Student: The starting design is a nanobody against an SRPBCC family protein from Actinomycetota.

Target sequence: MAESVKDSIDISATAEEIFDVATDFEKYPEWNPQIKKVKILETDEDGYATEVWFEVDAKVRKVKYTLEYDYSKWPKGYSWKLVEGDVKKLSGSYKFDEFEDVTDVTYQLSIDPGFSVPGFLKRQGEKQIVKGALEDLKKRVEKG

Starting nanobody, numbered sequentially along the chain: EVQLVESGGGLVQAGGSLRLSCVASGITVEITILAWYRQPPGNERDWVATIMGSSTHYADSVKGRFTVSRDNAKNTLYLQMNSLEPEDTATYYCWDVGKFIWGQGTLVTVSS

In silico complex, binder last:
Amino acid sequence: MAESVKDSIDISATAEEIFDVATDFEKYPEWNPQIKKVKILETDEDGYATEVWFEVDAKVRKVKYTLEYDYSKWPKGYSWKLVEGDVKKLSGSYKFDEFEDVTDVTYQLSIDPGFSVPGFLKRQGEKQIVKGALEDLKKRVEKG
Amino acid sequence: EVQLVESGGGLVQAGGSLRLSCVASGITVEITILAWYRQPPGNERDWVATIMGSSTHYADSVKGRFTVSRDNAKNTLYLQMNSLEPEDTATYYCWDVGKFIWGQGTLVTVSS
Repeated sequence: MAESVKDSIDISATAEEIFDVATDFEKYPEWNPQIKKVKILETDEDGYATEVWFEVDAKVRKVKYTLEYDYSKWPKGYSWKLVEGDVKKLSGSYKFDEFEDVTDVTYQLSIDPGFSVPGFLKRQGEKQIVKGALEDLKKRVEKG
Repeated sequence: EVQLVESGGGLVQAGGSLRLSCVASGITVEITILAWYRQPPGNERDWVATIMGSSTHYADSVKGRFTVSRDNAKNTLYLQMNSLEPEDTATYYCWDVGKFIWGQGTLVTVSS
């Protein structure tokens, strides 16, 4: 049973350029207005952030979680999963398929928020999160 | 930037009616999937109703008594609650599914 949602977008950049923007976690508040704080908790020997803490503004309260990152497929993508936080499960991945001056970026996401959500609503919510994230990343990479 | 503000809660007798409002800013209610949730005292938040395009969906416990709707000109989501029962006592929340954003909540108390 597939509990994840994915979507793709074309970004006019190399896979490495997109990878660098997407993993520059401390800059996320500059282009994702819901992400308020980011802390890099661990790095590997190559300097990539392997454990990152996030604080997201959900207005009534902040949502906090720590993600662990796997870069074994660099620069063709990477994946993450929840270590701990205010959700029950969170996992996802980027896949970067570069052809000439354009990269097809696939974003996959699965969230268990820890409270009851009807299945149809959960899938629609994940779809909207994925679409928004891809559009924001494209805008950041291509504009700046 | 995105805010959801609930209002319209209060004390009402069993059998009564109440209309809750959720005023949105930073999003467009017409094109946003929005849901009502409620949290009874000492319990988890439970799904109540969802509006998605022209479709509406309801939890079994409220079908026939509650109606979700929106006013696009006022960028506002509504929950019309009829035939209220003491079991409907809860803090009611408006929720933006795609951005994982909650309103502050509005308390509804149904007395017998």

How does it sit?

Tutor: All structures and effects on binding here are computed predictions, not measurements. The nanobody covers a target helix and nearby loops. Its I33, W47, T50, M52, H57 and V97 lie along the helix, around target F120, L121, Q124 and G125. Its Y37, W95, F100 and W102 gather around target F115, while K99 and I101 in CDR3 reach target Q34. Each round mutates the incumbent, the best design so far, and is compared with it.

Student: What does G98S in CDR3 do?

Tutor: The predicted effect is neutral, so the incumbent stays. Glycine only grazes target G125, Q128 and I129. Serine rests against Q128 and hydrogen-bonds to it, but binder F100 loses contact with target F115. The two changes may offset each other.

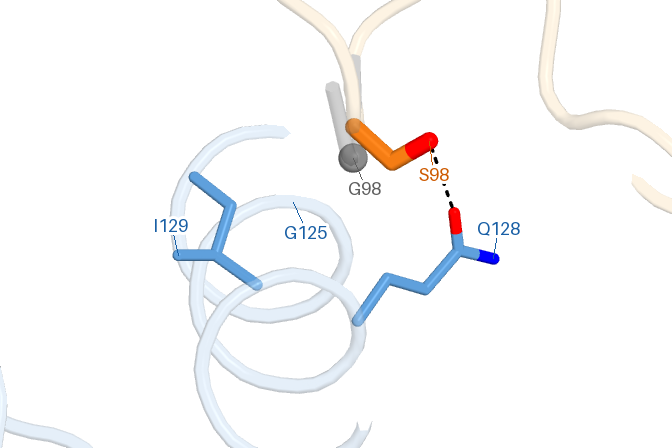
G98S beside target G125, Q128 and I129, with the old side chain gray, the new one orange and target residues blue. Only one of the repeated predictions is pictured each time, with dashes for its possible hydrogen bonds; the text goes by what most predictions agree on, which may be fewer bonds.

Student: What about T50Q in CDR2 with F100D in CDR3?

Tutor: A large predicted loss, and both are dropped. T50 lies against target F120, and F100 against target P113 and F115. The variant has no reliable placement, so its contacts are unknown. Putting a charge among nonpolar groups is plausibly costly, but either mutation could be responsible.

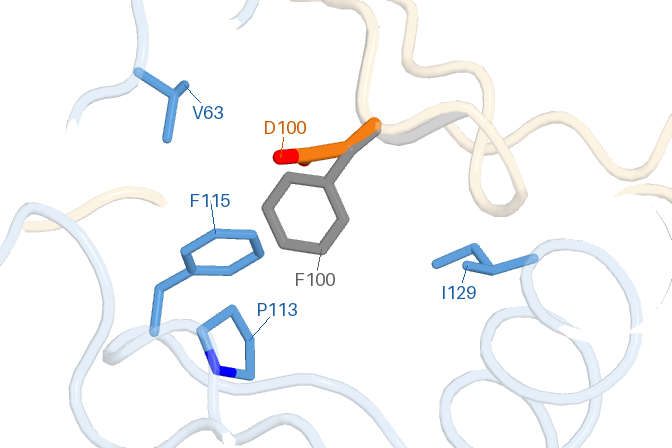
F100D, laid onto the incumbent's pose, with target V63, P113, F115 and I129.

Student: And K99H with I101L, both in CDR3?

Tutor: The predicted effect is negative, and neither is kept. In the incumbent, K99's backbone hydrogen-bonds to target Q34, and I101 touches target Q34 and K59. How the variant sits is uncertain, so contacts cannot explain the result.

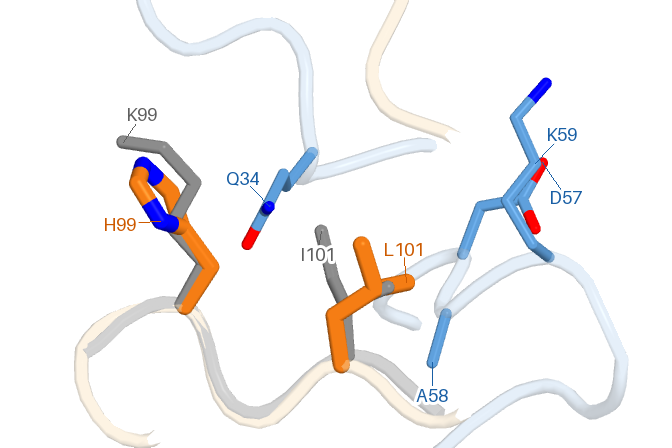
K99H and I101L with target Q34, D57, A58 and K59.

Student: What happens with A35T in CDR1?

Tutor: It brings a predicted gain and becomes the incumbent. Alanine hardly reaches target L121, whereas threonine settles against it. The larger, branched side chain probably fills spare room beside the leucine, and the design improves even though binder F100 loses target F115.

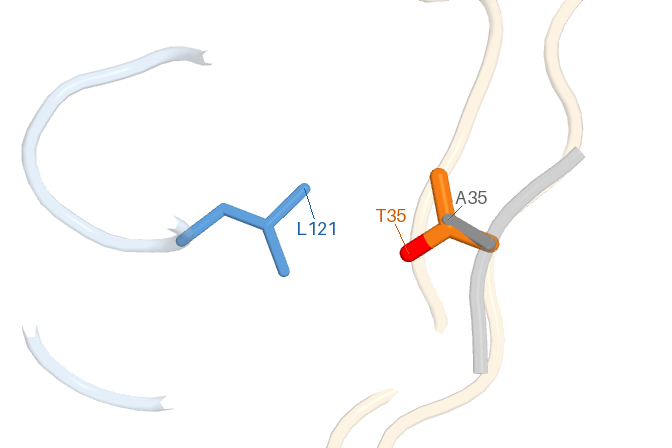
A35T beside target L121.

Student: How about H57Y in CDR2 with K99S?

Tutor: The pair gives a predicted loss and is set aside. Tyrosine meets target F120 just as histidine does, but binder T50 loses that ring. Serine only brushes target Q34, without the backbone hydrogen bond that K99 makes. Either lost contact might matter, and the mutations cannot be judged separately.

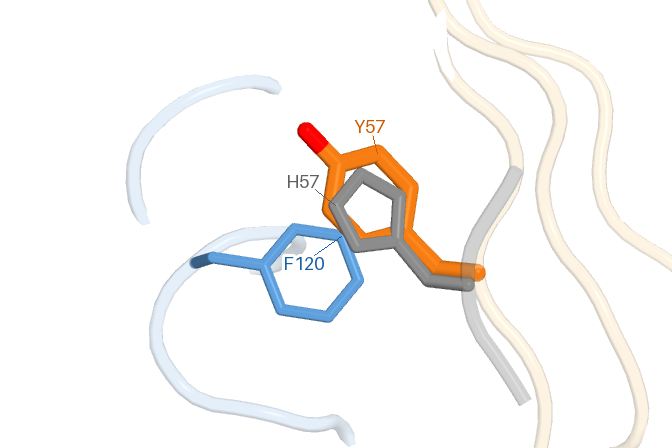
H57Y beside target F120.

Student: What does G98D do?

Tutor: Its predicted effect is strongly negative, so the incumbent stands. Glycine sits close to target G125, Q128 and I129, and with aspartate no dependable pose emerges. Since serine is tolerated, the likely trouble is a negative charge against an uncharged stretch of helix.

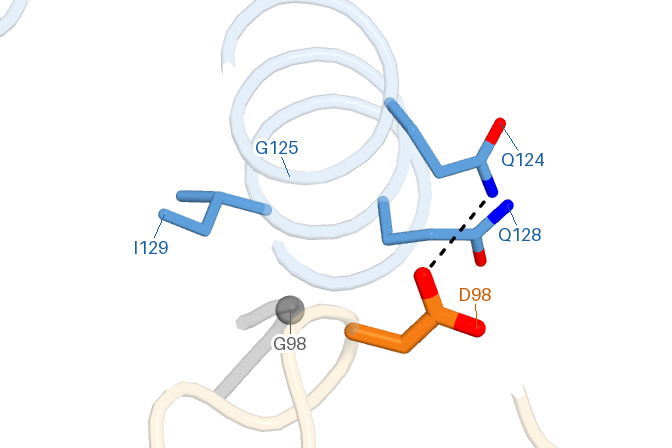
G98D with target Q124, G125, Q128 and I129.

Student: And G98L together with F100Y?

Tutor: That is a large predicted gain, and both join A35T in the incumbent. Where glycine offers almost nothing, leucine fits against target G125, Q128 and I129, and its backbone hydrogen-bonds to target Q34. Phenylalanine at 100 contacts only target P113, while tyrosine also reaches V87 and I111. Both plausibly bury more nonpolar surface, though this round cannot divide the credit.

The nanobody's N-terminus shifts too. E1 swaps its salt bridge from target K59 to K36 and touches target A58, and V2 makes a backbone-to-backbone hydrogen bond with target D57. Meanwhile binder T50 loses target F120, and binder V97 loses target G125.

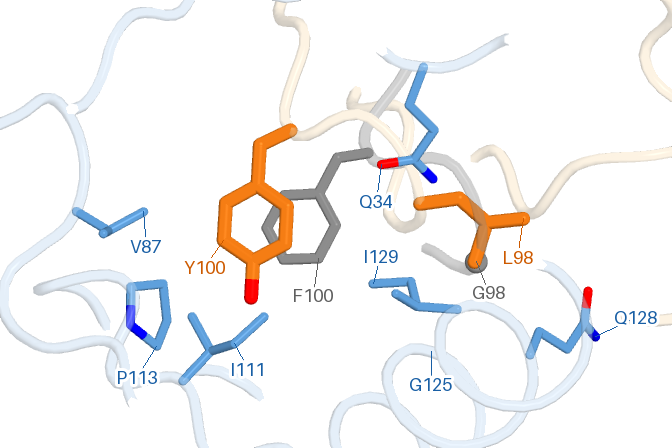
G98L and F100Y with target Q34, V87, I111, P113, G125, Q128 and I129.

Student: What about Y100F on its own?

Tutor: The predicted loss is large, so tyrosine stays. The ring keeps target P113 but gives up V87 and I111. Binder E1 returns to target K59, which binder I101 also touches, and the N-terminal contacts with target K36, A58 and D57 vanish. Only a hydroxyl differs, so that group matters alongside L98. No hydrogen bond from it is evident; it may extend the ring's reach or adjust how the ring sits.

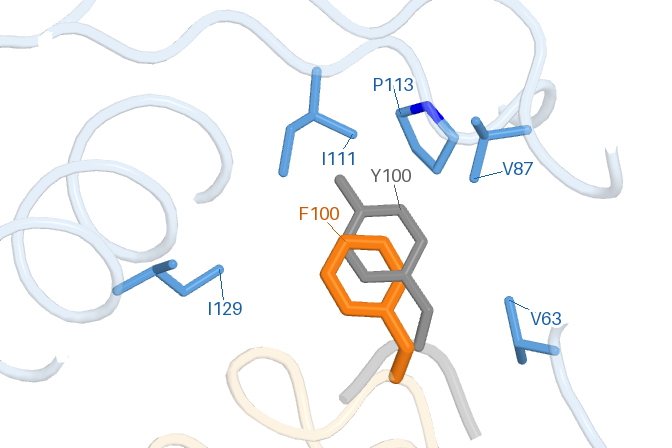
Y100F with target V63, V87, I111, P113 and I129.

Student: How does I31K in CDR1 with K99T fare?

Tutor: The predicted effect is positive, and both are carried forward. I31 has no consistent target contact, and lysine merely skims target Q128. At 99, a hydrogen bond to the backbone of target P33 gives way to threonine resting on target Q34. Binder Y100 adds target V63, and binder E1 gains a backbone hydrogen bond to target D57, although L98 loses its bond to Q34. CDR3 may be seated better, but neither mutation is tested alone.

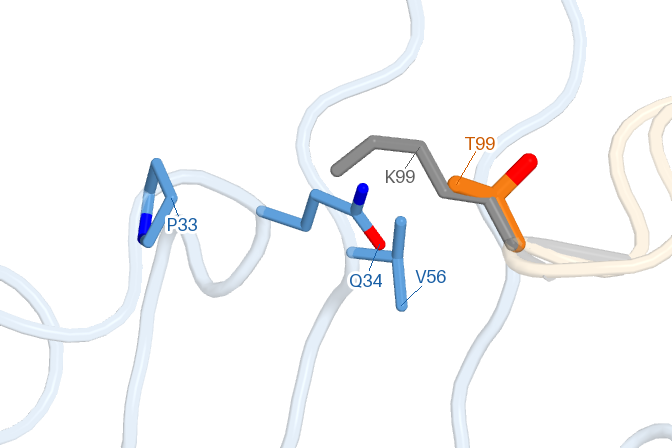
K99T with target P33, Q34 and V56.

Student: What about L98N with Y100V?

Tutor: The pair is rejected, with a large predicted loss. L98 covers the target helix, and Y100 spans target V63, V87, I111 and P113. The variant cannot be placed with confidence. Asparagine is polar and valine much shorter than tyrosine, so both nonpolar contacts could suffer.

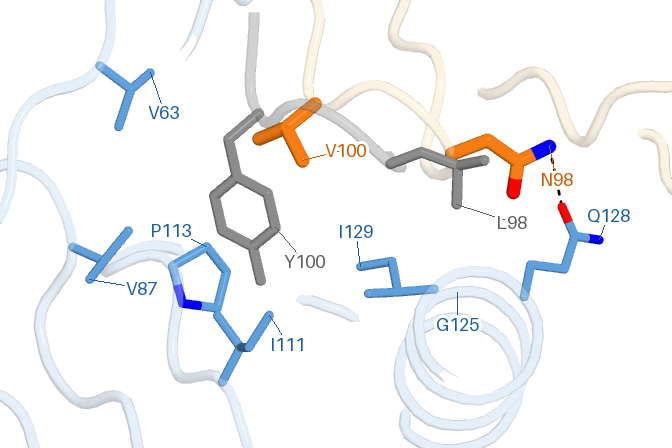
L98N and Y100V with target V63, V87, I111, P113, G125, Q128 and I129.

Student: And L98G with T99L?

Tutor: The predicted effect is strongly negative, and the incumbent holds. Glycine leaves target G125, Q128 and I129 nearly uncovered. L99 keeps threonine's contact with target Q34 and adds a backbone hydrogen bond, while binder V97 and Y100 pick up target G125 and I129, respectively. The N-terminus loses target D57 and A58, with E1 pairing with target K59. The new contacts apparently cannot replace the old, though the mutations' shares are unknown.

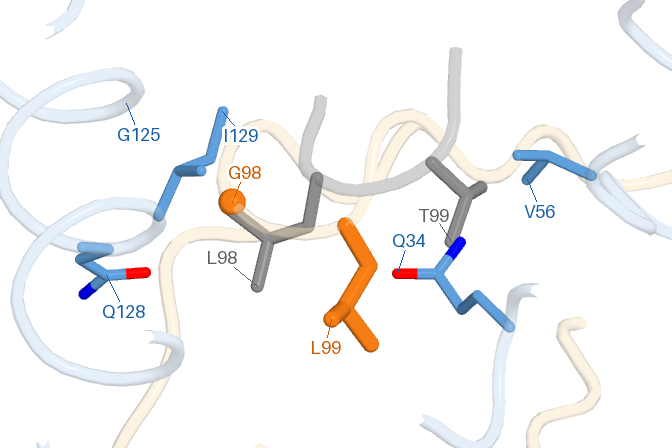
L98G and T99L with target Q34, V56, G125, Q128 and I129.

Student: What does L98W do?

Tutor: It causes a large predicted loss and is discarded. Despite its size, tryptophan only grazes target Q128 and I129, and misses G125. Binder I101 gains target K59, but the N-terminus again lets go of target D57 and A58. The broad, rigid ring probably cannot nestle where leucine does.

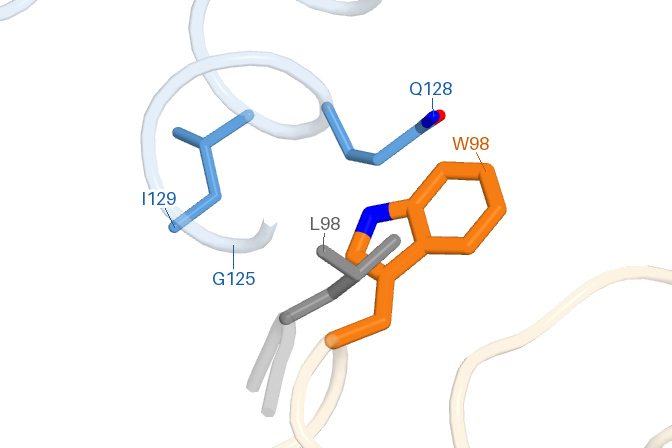
L98W with target G125, Q128 and I129.

Student: How about Y100R?

Tutor: The predicted effect is strongly negative, so Y100 remains. Tyrosine's partners, target V63, V87, I111 and P113, are all nonpolar, and the arginine variant has no trustworthy pose. Arginine has length, but this pocket is probably a poor home for its charge.

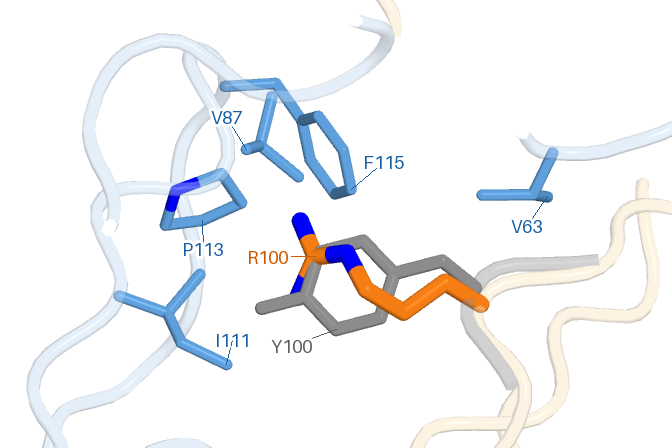
Y100R, laid onto the incumbent's pose, with target V63, V87, I111, P113 and F115.

Student: And I27T in CDR1 with L98Y?

Tutor: A large predicted loss rules out that pair. I27's faint contact with target Q34 disappears. Y98 keeps target G125 and Q128 and reaches Q124 with a hydrogen bond, but it leaves I129. The N-terminal contacts with target D57 and A58 go as well. The resemblance to L98W suggests that large rings fit poorly here, although I27T may contribute.

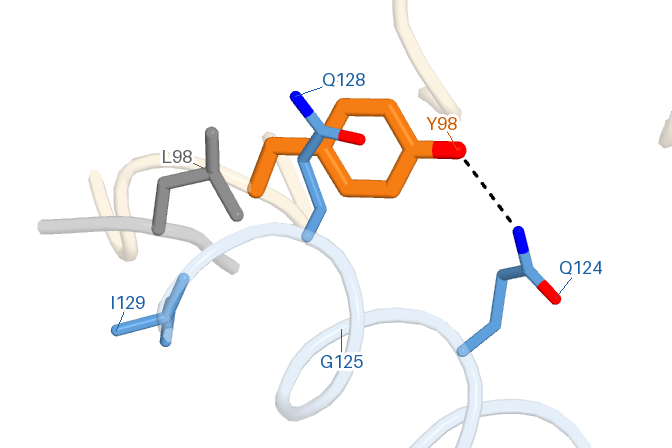
L98Y with target Q124, G125, Q128 and I129.

Student: What happens with I33M in CDR1 and T50R?

Tutor: Their predicted effect is strongly negative, and neither is adopted. In the incumbent, I33 rests on target Q124 and T50 on target L121. The variant's position is unresolved. A long, charged arginine could crowd this largely nonpolar face, but the methionine cannot be cleared.

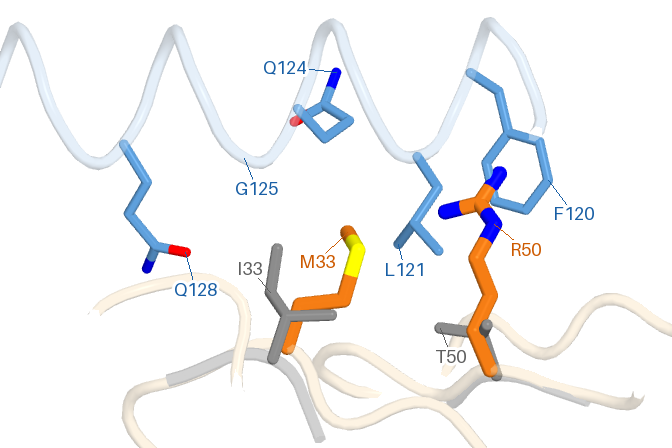
I33M and T50R, laid onto the incumbent's pose, with target F120, L121, Q124, G125 and Q128.

Student: What about Y100D?

Tutor: It gives a large predicted loss, leaving the incumbent unchanged. Tyrosine lies against target V63, V87, I111 and P113, whereas the aspartate variant has no convincing placement. Aspartate is both short and charged, so it likely neither fills the pocket nor tolerates burial there.

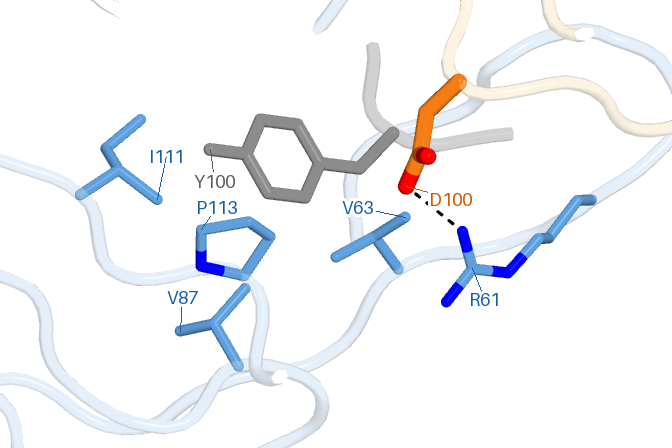
Y100D with target R61, V63, V87, I111 and P113.

Student: Which design comes out best overall?

Tutor: The one carrying I31K, A35T, G98L, K99T and F100Y. It shows a large predicted gain over the start, and its modelled interface is confident.

Final nanobody: EVQLVESGGGLVQAGGSLRLSCVASGITVEKTILTWYRQPPGNERDWVATIMGSSTHYADSVKGRFTVSRDNAKNTLYLQMNSLEPEDTATYYCWDVLTYIWGQGTLVTVSS

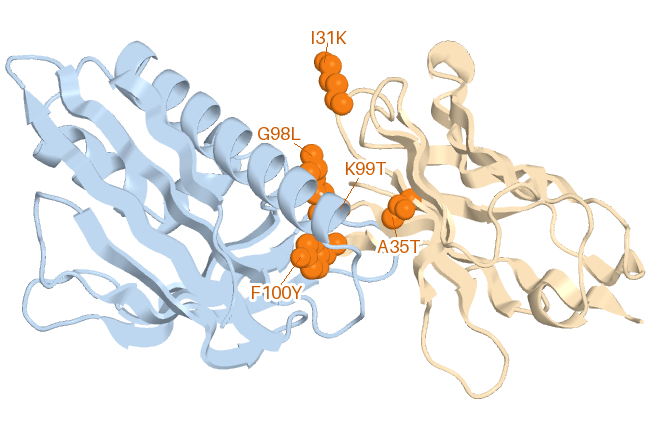
The final complex, with the target pale blue, the nanobody pale orange and the side chains that differ from the start as orange spheres.

Student: So what does this target want from a binder?

Tutor: The predictions favor close, uncharged contacts from CDR3. At binder position 100 they favor tyrosine, reaching target V63, V87, I111 and P113; even phenylalanine falls well short. At 98 they favor leucine, a medium-sized nonpolar side chain lying on target G125, Q128 and I129. Threonine at 35 suits target L121, and threonine at 99 sits on target Q34, though its benefit is only seen together with K31.

Around these, binder Y37, W95 and W102 enclose target F115, and W47, M52 and H57 cover target F120. These persist from the start, with their individual worth untested. The best designs also pair the nanobody's N-terminal backbone with target D57, a contact that several poorer variants lose.

The predictions argue against either charge at 100, and against aspartate or a bulky ring at 98. Longer polar side chains at 50 also look unpromising, though they appear only in paired mutations. An added hydrogen bond is no guarantee of a predicted gain: fitting the target's nonpolar surfaces seems to count for more.